# An antibody Fv against a TIGR03086 family protein

The surface this antibody covers is a patch of short strands and loops bordered by helices. It offers exposed backbone, some hydrophobic side chains and both positive and negative charges. It belongs to a TIGR03086 family protein from an Actinomycetes bacterium, and the sequence shown may be just one domain.

Target sequence: MTVPDVVDDYRRATDAFGRRVALITGEQWGGSTPCTEWSVRDLVAHVLYEQLWIPPLVNGYTIFDVGDRLDGDQLGGDALGAWRRAQADVVKTIAIDGSLERIVNLSSGARSAADYLAEVTVDTLIHTWDLARAIGDDERLDDRLVRETLVAKCAEDEADFRLGGDDQSTLLSLFGRTP

Starting heavy chain (HC) and light chain (LC) variable domains: VH: DVQLQESGPSLVKPSQTLSLTCSVTGDSVDSDLWSWIRKFPGNRLEYMGFVSSTGSTHYNPSLKSRISITRDTSKNQYYLDLNSVTTEDTATYYCANLSKFYWGQGTLVTVSA VL: DIVLTQSPATLSVTPGNSVSLSCRASQSVNKGLHWYQQKSHESPRLLIKYASTLESGIPSRFSGSGSGTDFTLSINSVETEDFGMYFCQQGFMLPVTFGGGTKLEIK

Computed backbone of the complex, before any changes:
């Protein structure tokens, strides 16, 4: 099994999400999403928040060191600009030699920075579908990321998922969506 | 309360595989990082590797391809296999969680002909 | 690999006196440095986590300071139960590494 390029995967997933953020019209920001508790604005804010945590945690700060500094409205009046700045900061952080071998301490437990980045990449991939559906955009996800995620999920769950069919629908169903 | 308990043989012959089990109670091997550490005669501690919440692993480069760490989430256990042992592998072996700072009580493994 | 160098290797002290133990990292580990006590035939006991945070249940005579590359464990008014091995451990970067230890013994 080859090791996925976690940096390239992150860029692909976050570029795809950013393309949908760029398409949101003013009236759509208040609309519902497949995440029933979240408006479009809530969804985008949540995904942005997940990116903002990456640089401090990869640089060795704990959740307690950061405290509530990332709380509140991080989108502001220019959501796409906020997204692009957050993505750029993550890419800059993970481009440093050795950064992916650092230990990241989350409330849910410790993991390597590489595993942390992969988790955020998967969440971003799934939320790209949520956003695309919410705004009526193309719902097709990156086929390579979908397949890689599904293979990893099969191994993790000890399940024999049927690969090679409609992989995207299978993956979305595993994450509680009805495609 | 969380408890980690090592089990396995106390004597292994050179060239064999050293195999140990860590039984975890009070927490789940399905989350966090679960490590093996050893202490040599002379009080030198060495991190050997871990298994993660997803089953991914990291191994100390000093052990190269001799080490394998696996888990069984249904039994809430994780395992160490160290291949091709020599007398230099004689040590007290600990299972540990280094993010929550849990340690087992350790098990002495002697590698001798 | 990040090398942790502890000094002194052995420290002889009369109970009641105060001591400081040093741990130096070959490169920055931020605050990801932890201190343990280990007595003969026991597992390591966490004293200080993240350079300066006293672990619950550890006497307040123990304290830690430092960040980056230079770290200190201080024991104010050493008691007889404090004798044993002390080591530092960094959890900032893989592979996890330990210092060589400082033996604290009765003078």
């Amino acid at each position: 099994m080859t090791v996925p390029d976690v940096v390239d995967d992150y860029r692909r997933a976050t570029d795809a999400f950013g393309r949908r953020v760029a398409l949101i019209t003013g009236e759509q920001w208040g609309g519902s999403t497949p995440c029933t508790e979240w408006s479009v604005r809530d969804l985008v804010a949540h995904v942005l928040y997940e990116q903002l945590w990456i640089p401090p945690l990869v640089n060795g700060y704990t959740i307690f060191d950061v405290g509530d500094r990332l709380d509140g409205d991080q989108l502001g009046g220019d959501a796409l600009g906020a997204w692009r700045r957050a993505q750029a900061d993550v890419v800059k952080t993970i481009a440093i030699d050795g950064s992916l071998e650092r230990i990241v301490n989350l409330s849910s437990g410790a993991r390597s920075a590489a595993d942390y980045l992969a988790e955020v990449t998967v969440d971003t991939l799934i939320h790209t579908w949520d956003l695309a559906r919410a705004i009526g955009d193309d719902e097709r996800l990156d086929d390579r990321l979908v397949r890689e995620t599904l293979v990893a999920k099969c191994a993790e769950d000890e399940a024999d998922f049927r690969l090679g069919g409609d992989d995207q629908s299978t993956l979305l169903s595993l994450f509680g969506r009805t495609p | 309360d969380v408890q980690l308990q090592e089990s396995g043989p106390s004597l292994v012959k050179p060239s064999q595989t050293l195999s140990l089990t860590c039984s975890v109670t009070g927490d789940s091997v399905d989350s966090d990082l679960w490590s093996w550490i050893r202490k040599f005669p002379g009080n030198r501690l060495e991190y050997m590797g871990f298994v993660s919440s997803t089953g991914s692993t990291h191994y100390n480069p000093s052990l190269k391809s001799r080490i394998s760490i696996t888990r069984d989430t249904s039994k809430n256990q994780y395992y160490l296999d160290l291949n091709s042992v020599t007398t230099e592998d004689t040590a007290t072996y600990y299972c540990a969680n280094l993010s929550k700072f849990y340690w087992g009580q350790g098990t002495l493994v002697t590698v001798s002909a | 690999d990040i090398v942790l160098t502890q000094s002194p290797a052995t420290l002889s002290v009369t109970p009641g006196n105060s001591v400081s133990l040093s741990c130096r990292a070959s490169q920055s580990v931020n605050k990801g440095l932890h201190w343990y006590q280990q007595k003969s035939h026991e597992s390591p006991r966490l004293l200080i986590k993240y350079a300066s945070t006293l672990e619950s249940g550890i006497p307040s005579r123990f304290s830690g300071s430092g960040s980056g590359t230079d770290f200190t464990l201080s024991i104010n008014s050493v008691e007889t139960e404090d004798f044993g091995m002390y080591f530092c451990q960094q959890g900032f970067m893989l592979p996890v590494t330990f210092g060589g230890g400082t033996k604290l013994e009765i003078k």

All structures and effects described here come from computation, not from experiment. Numbering runs sequentially along each chain and follows no antibody scheme. Binder residues carry an HC or LC label, and unlabelled residues belong to the target. Each variant is built from and compared with the parent, the best design up to that point.

## HC CDR1 and LC CDR3 along the target's strands

Q: What happens when HC leucine 33 to glycine is combined with HC serine 56 to glycine?

A: The pair is predicted to be deleterious, and the parent stays. HC Leu33 rests against target Ala110 and Arg111, whereas glycine only grazes Gly109 and Ala110. HC position 56 also loses its hydrogen bond to Asp115. Elsewhere, HC Ser53 gains hydrogen bonds to Arg111 and the Ser108 backbone, and LC Leu94 meets Ser112. These gains apparently cannot offset the loss of two side chains and the added flexibility of glycine.

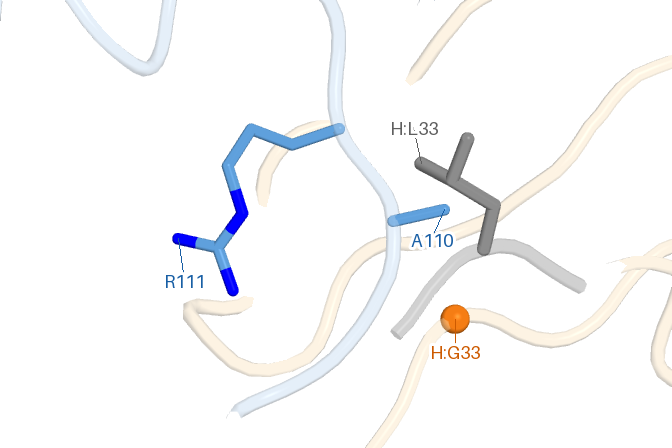
HC leucine 33 to glycine near Ala110 and Arg111, with the old side chain gray, the new residue orange and the target's residues blue. Only one of the repeated predictions is pictured each time, with dashes for its possible hydrogen bonds; the text goes by what most predictions agree on, which may be fewer bonds.

Q: How does a variant with LC glycine 32 to asparagine, glycine 91 to glutamine and methionine 93 to serine compare?

A: Computed binding goes down, so none is kept. LC Asn32 makes a faint new contact with target Asn105, and LC Gln91 only brushes Ile103, as glycine does. LC Ser93 stays loosely near Glu101 and Arg102 but loses methionine's slight reach to Gly98. Placing a polar amide beside hydrophobic Ile103 may be costly, but these small contact changes do not settle the cause.

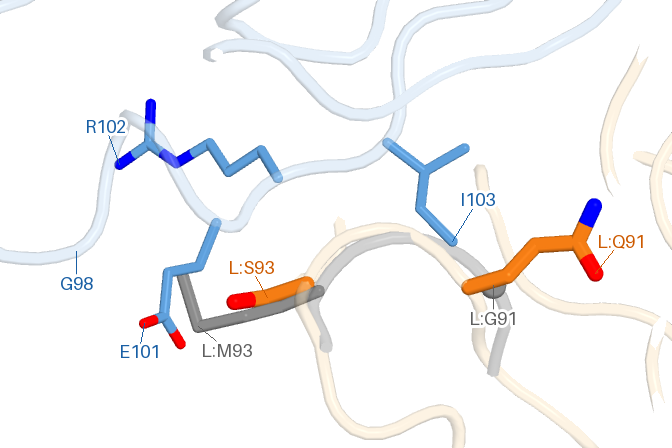
LC methionine 93 to serine and glycine 91 to glutamine, with target Gly98, Glu101, Arg102 and Ile103.

Q: What is the effect of HC leucine 33 to threonine with LC glycine 91 to proline and valine 96 to proline?

A: The set is predicted to be strongly deleterious and is dropped. The model cannot place this variant reliably, so its contacts are unknown. Threonine replaces the leucine lying against target Ala110 and Arg111, and both prolines enter LC CDR3 near Ile103. Proline restricts the backbone, so these two could distort a loop that hydrogen-bonds to the target through its main chain.

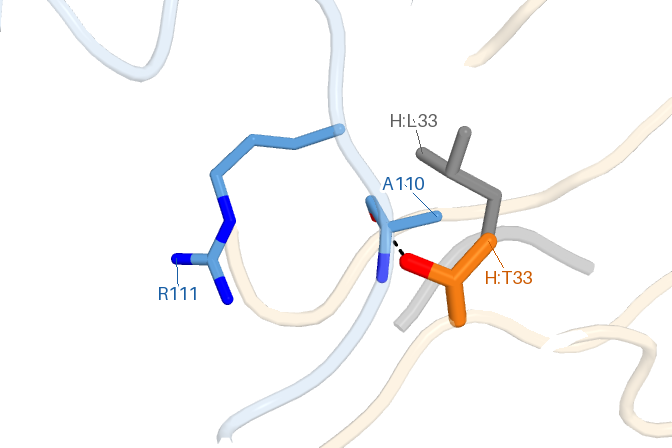
HC leucine 33 to threonine beside target Ala110 and Arg111.

Q: What follows from HC aspartate 32 to tyrosine plus HC threonine 54 to lysine?

A: Computed binding falls sharply, with no dependable docking, and the parent is retained. In the parent, HC Asp32 sits against target Gly109 and hydrogen-bonds to the Ala110 backbone, while HC Thr54 touches Glu156. Lysine might seem a good partner for that glutamate, but both replacements are much larger, and either could crowd the interface.

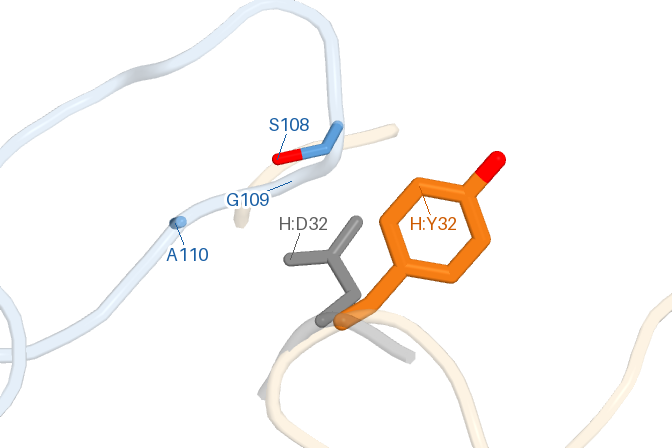
HC aspartate 32 to tyrosine, laid onto the parent's pose, with target Ser108, Gly109 and Ala110.

Q: How does HC leucine 33 to alanine fare alongside LC glycine 91 to phenylalanine and methionine 93 to serine?

A: This combination is predicted to be beneficial and becomes the parent. Where glycine only skims target Ile103, LC Phe91 lies against Ile103, Asn105 and Ala110, plausibly filling an empty space with a nonpolar ring. HC Ala33 keeps the Ala110 contact and gives up Arg111, which now meets HC Phe50. LC Ser93 remains peripheral.

HC Ser53 bonds to Arg111 and the Ser108 backbone, as in the HC Gly33 variant, suggesting that removing the leucine lets it approach. Meanwhile, HC Asp32 loses its bond to Ala110, and the packing between LC Leu94 and Glu101 is lost. No substitution can be credited alone.

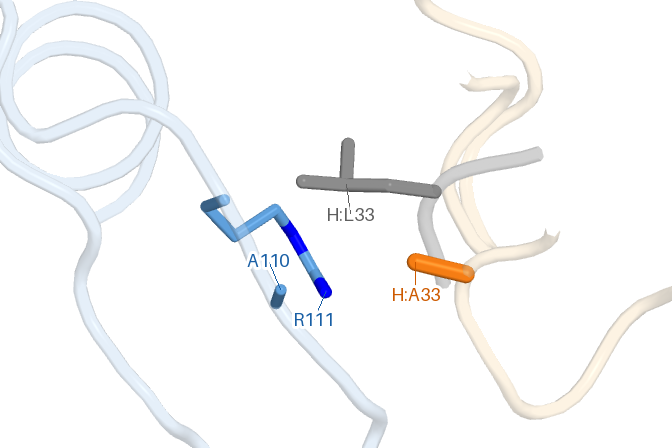
HC leucine 33 to alanine next to target Ala110 and Arg111.

## HC CDR2 and the acidic helices

Q: What do HC serine 56 to arginine and HC serine 99 to threonine do together?

A: Computed binding goes up, and both pass into the new parent. HC Ser56 offers a hydrogen bond to target Asp115, but the long, positively charged arginine forms salt bridges with both Asp115 and Glu156. HC position 99 stays in light contact with Asn105 and Ala110. Arginine is therefore the likelier source of the gain, although it is not tested alone.

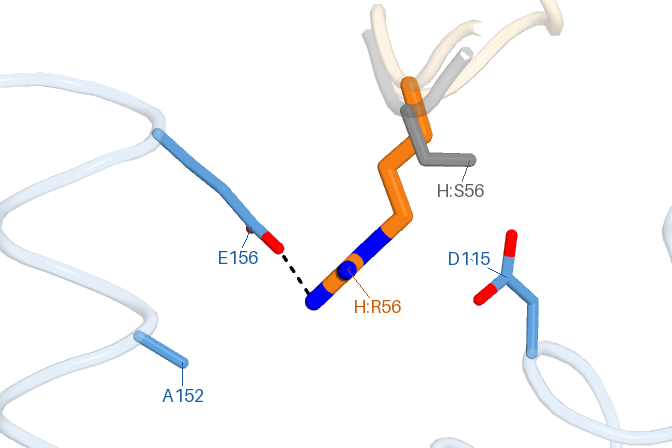
HC serine 56 to arginine, with target Asp115, Ala152 and Glu156.

## LC CDR3 and the surface around Ile103

Q: What results from LC phenylalanine 91 to tyrosine with LC leucine 94 to tryptophan?

A: The prediction is strongly deleterious, and neither is adopted. No trustworthy complex emerges. In the parent, LC Phe91 covers target Ile103 and Ala110, while LC Leu94 contacts Ile103 and Ser112 and makes a main-chain hydrogen bond with Glu101. Tyrosine may bury an unpaired hydroxyl, and tryptophan may be too broad for the leucine's place.

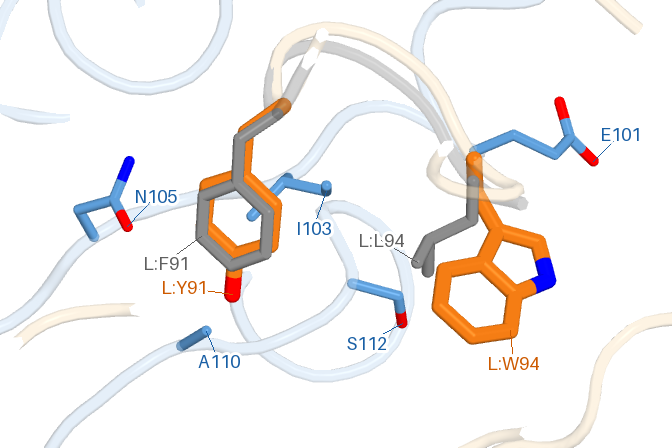
LC leucine 94 to tryptophan and phenylalanine 91 to tyrosine, laid onto the parent's pose, with target Glu101, Ile103, Asn105, Ala110 and Ser112.

Q: And LC serine 93 to phenylalanine with LC leucine 94 to histidine?

A: Computed binding drops steeply, leaving the parent in place. The variant's position on the target is uncertain. Phenylalanine adds bulk where LC Ser93 just brushes Glu101, Arg102 and Ile103, and histidine puts a polar ring where leucine meets Ile103 and Ser112. Either could disturb the loop's backbone pairing with the target.

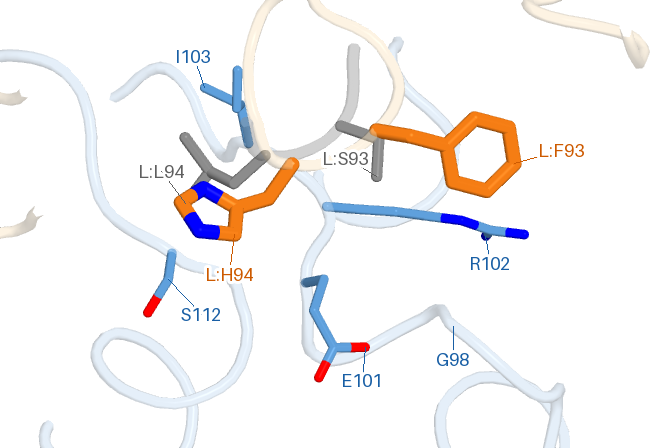
LC leucine 94 to histidine and serine 93 to phenylalanine, laid onto the parent's pose, with target Gly98, Glu101, Arg102, Ile103 and Ser112.

Q: What if HC serine 53 to arginine accompanies LC phenylalanine 91 to tyrosine?

A: This variant is predicted to be highly deleterious and is set aside, again without a reliable binding mode. Arginine would replace the small serine bonded to target Ser108 and Arg111, bringing a positive charge beside another. LC Tyr91 now appears in two variants that fare badly, which casts suspicion on its hydroxyl near Ile103 and Ala110, but each has another possible cause.

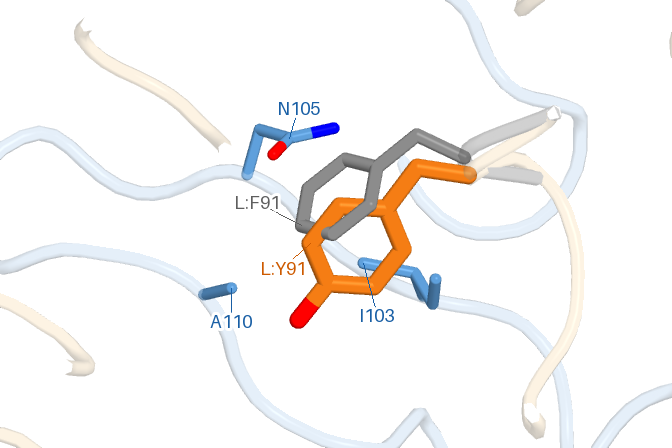
LC phenylalanine 91 to tyrosine, laid onto the parent's pose, with target Ile103, Asn105 and Ala110.

## The CDR1 loops and their neighbours

Q: How does the design respond to HC threonine 99 to serine and LC glycine 32 to asparagine?

A: The pair is predicted to be beneficial, and the variant becomes the parent. HC position 99 returns to its starting residue, still only skimming target Asn105 and Ala110. LC Gly32 has no stable contact, whereas asparagine settles against Gly60 and hydrogen-bonds to its backbone, the likelier reason for the gain. The same asparagine lacks this bond in the earlier LC Gln91 variant, so its value seems to depend on its surroundings.

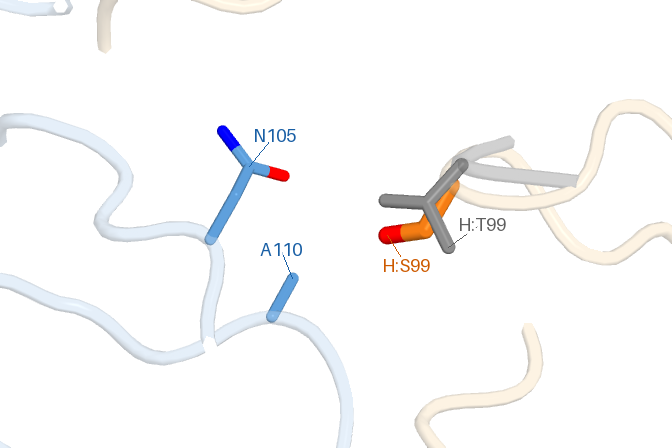
HC threonine 99 to serine near target Asn105 and Ala110.

Q: What comes of HC serine 31 to aspartate and HC aspartate 32 to glutamate?

A: The change is predicted to be neutral and is not carried forward. In the parent, HC Ser31 grazes target Ser108, and HC Asp32 grazes Ser108 and Gly109. The replacements extend these faint contacts to Gly109 and Ser107, respectively, but gain no hydrogen bond or salt bridge. That fits a tolerant rim beside an uncharged loop.

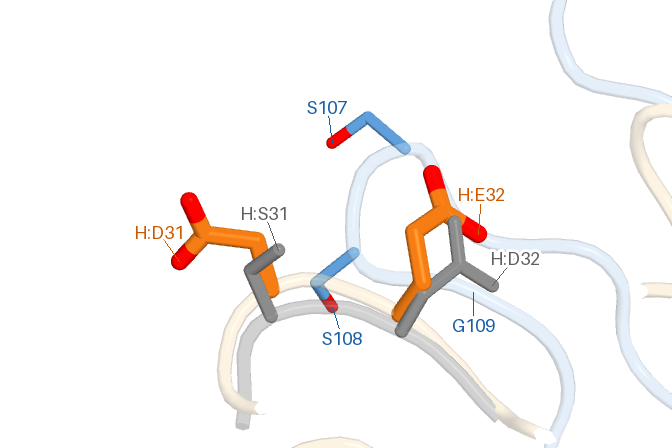
HC aspartate 32 to glutamate and serine 31 to aspartate, with target Ser107, Ser108 and Gly109.

Q: What is the outcome of HC arginine 56 to valine with LC asparagine 30 to threonine and asparagine 32 to serine?

A: Computed binding goes far down, and the parent stands. The model finds no convincing arrangement. Valine cannot form arginine's salt bridges with target Asp115 and Glu156. Threonine and serine may be too short to preserve the hydrogen bonds from LC Asn30 to the Asn59 backbone and from LC Asn32 to the Gly60 backbone.

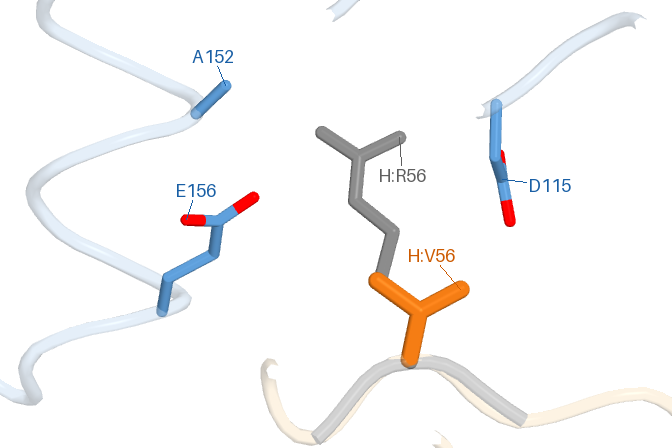
HC arginine 56 to valine, laid onto the parent's pose, with target Asp115, Ala152 and Glu156.

Q: How about HC alanine 33 to threonine with LC phenylalanine 92 to asparagine and leucine 94 to serine?

A: A large deleterious effect is predicted, with the docking unresolved, so all are discarded. In the parent, LC Phe92 lies against target Gly60 and Arg102 and pairs its backbone with Ile103. Making both it and LC Leu94 small and polar removes nonpolar surface that probably steadies the loop. Branched threonine might also fit poorly against Ala110, though its share is unknown.

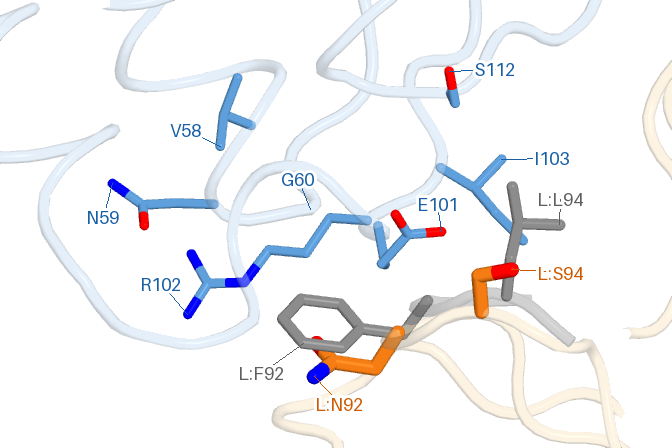
LC phenylalanine 92 to asparagine and leucine 94 to serine, laid onto the parent's pose, with target residues including Gly60, Glu101, Arg102, Ile103 and Ser112.

Q: What happens with LC asparagine 30 to glycine and LC phenylalanine 91 to glycine?

A: Computed binding goes down greatly, and the parent is kept. LC Gly30 loses the hydrogen bond to the target's Asn59 backbone and has no lasting contact. LC Gly91 only brushes Ile103, giving up the ring's coverage of Ile103, Asn105 and Ala110. Both losses plausibly matter, but this variant cannot separate them.

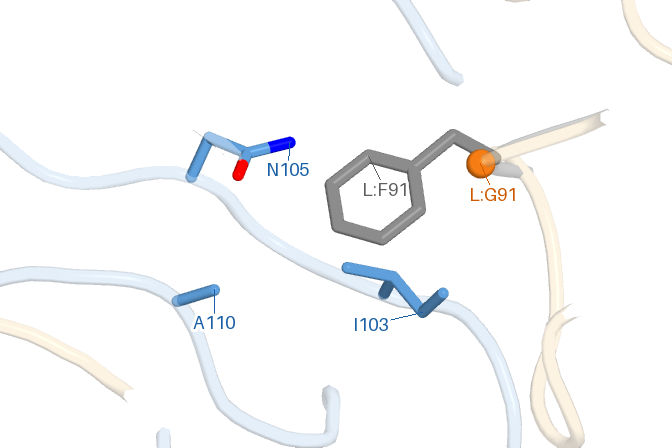
LC phenylalanine 91 to glycine, with target Ile103, Asn105 and Ala110.

## What the target wants from a binder

The best design overall is the parent formed by HC threonine 99 to serine and LC glycine 32 to asparagine. It differs from the start at HC Ala33 and Arg56 and at LC Asn32, Phe91 and Ser93. Its computed binding is far better than the starting design's, and its interface is modelled with confidence.

Final sequences: VH: DVQLQESGPSLVKPSQTLSLTCSVTGDSVDSDAWSWIRKFPGNRLEYMGFVSSTGRTHYNPSLKSRISITRDTSKNQYYLDLNSVTTEDTATYYCANLSKFYWGQGTLVTVSA VL: DIVLTQSPATLSVTPGNSVSLSCRASQSVNKNLHWYQQKSHESPRLLIKYASTLESGIPSRFSGSGSGTDFTLSINSVETEDFGMYFCQQFFSLPVTFGGGTKLEIK

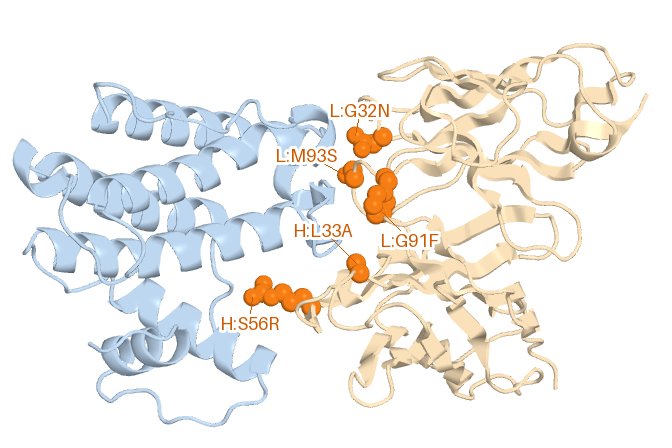
The whole final complex, with the target pale blue, the binder pale orange and the side chains that differ from the start as orange spheres.

At the centre, the predictions favor nonpolar side chains: LC Phe91 over target Ile103, Asn105 and Ala110, LC Phe92 against Gly60 and Arg102, and LC Leu94 against Ile103 and Ser112. The latter two also pair their backbones with Ile103 and Glu101, respectively.

On the HC side, they favor a small alanine at 33 against Ala110, a serine at 53 bonded to Ser108 and Arg111, and a long, positive arginine at 56 between Asp115 and Glu156. On the LC side, asparagines at 30 and 32 suit the exposed backbone of Asn59 and Gly60, while LC Tyr50 rests on Thr62. HC positions 31 and 32 tolerate acidic replacements without predicted gain.

The predictions disfavor prolines in LC CDR3, polar or bulkier replacements for its nonpolar contacts, large residues at HC 32, 53 and 54, and trimming side chains that make hydrogen bonds or salt bridges. Because every variant combines substitutions, these preferences remain inferences from groups of changes.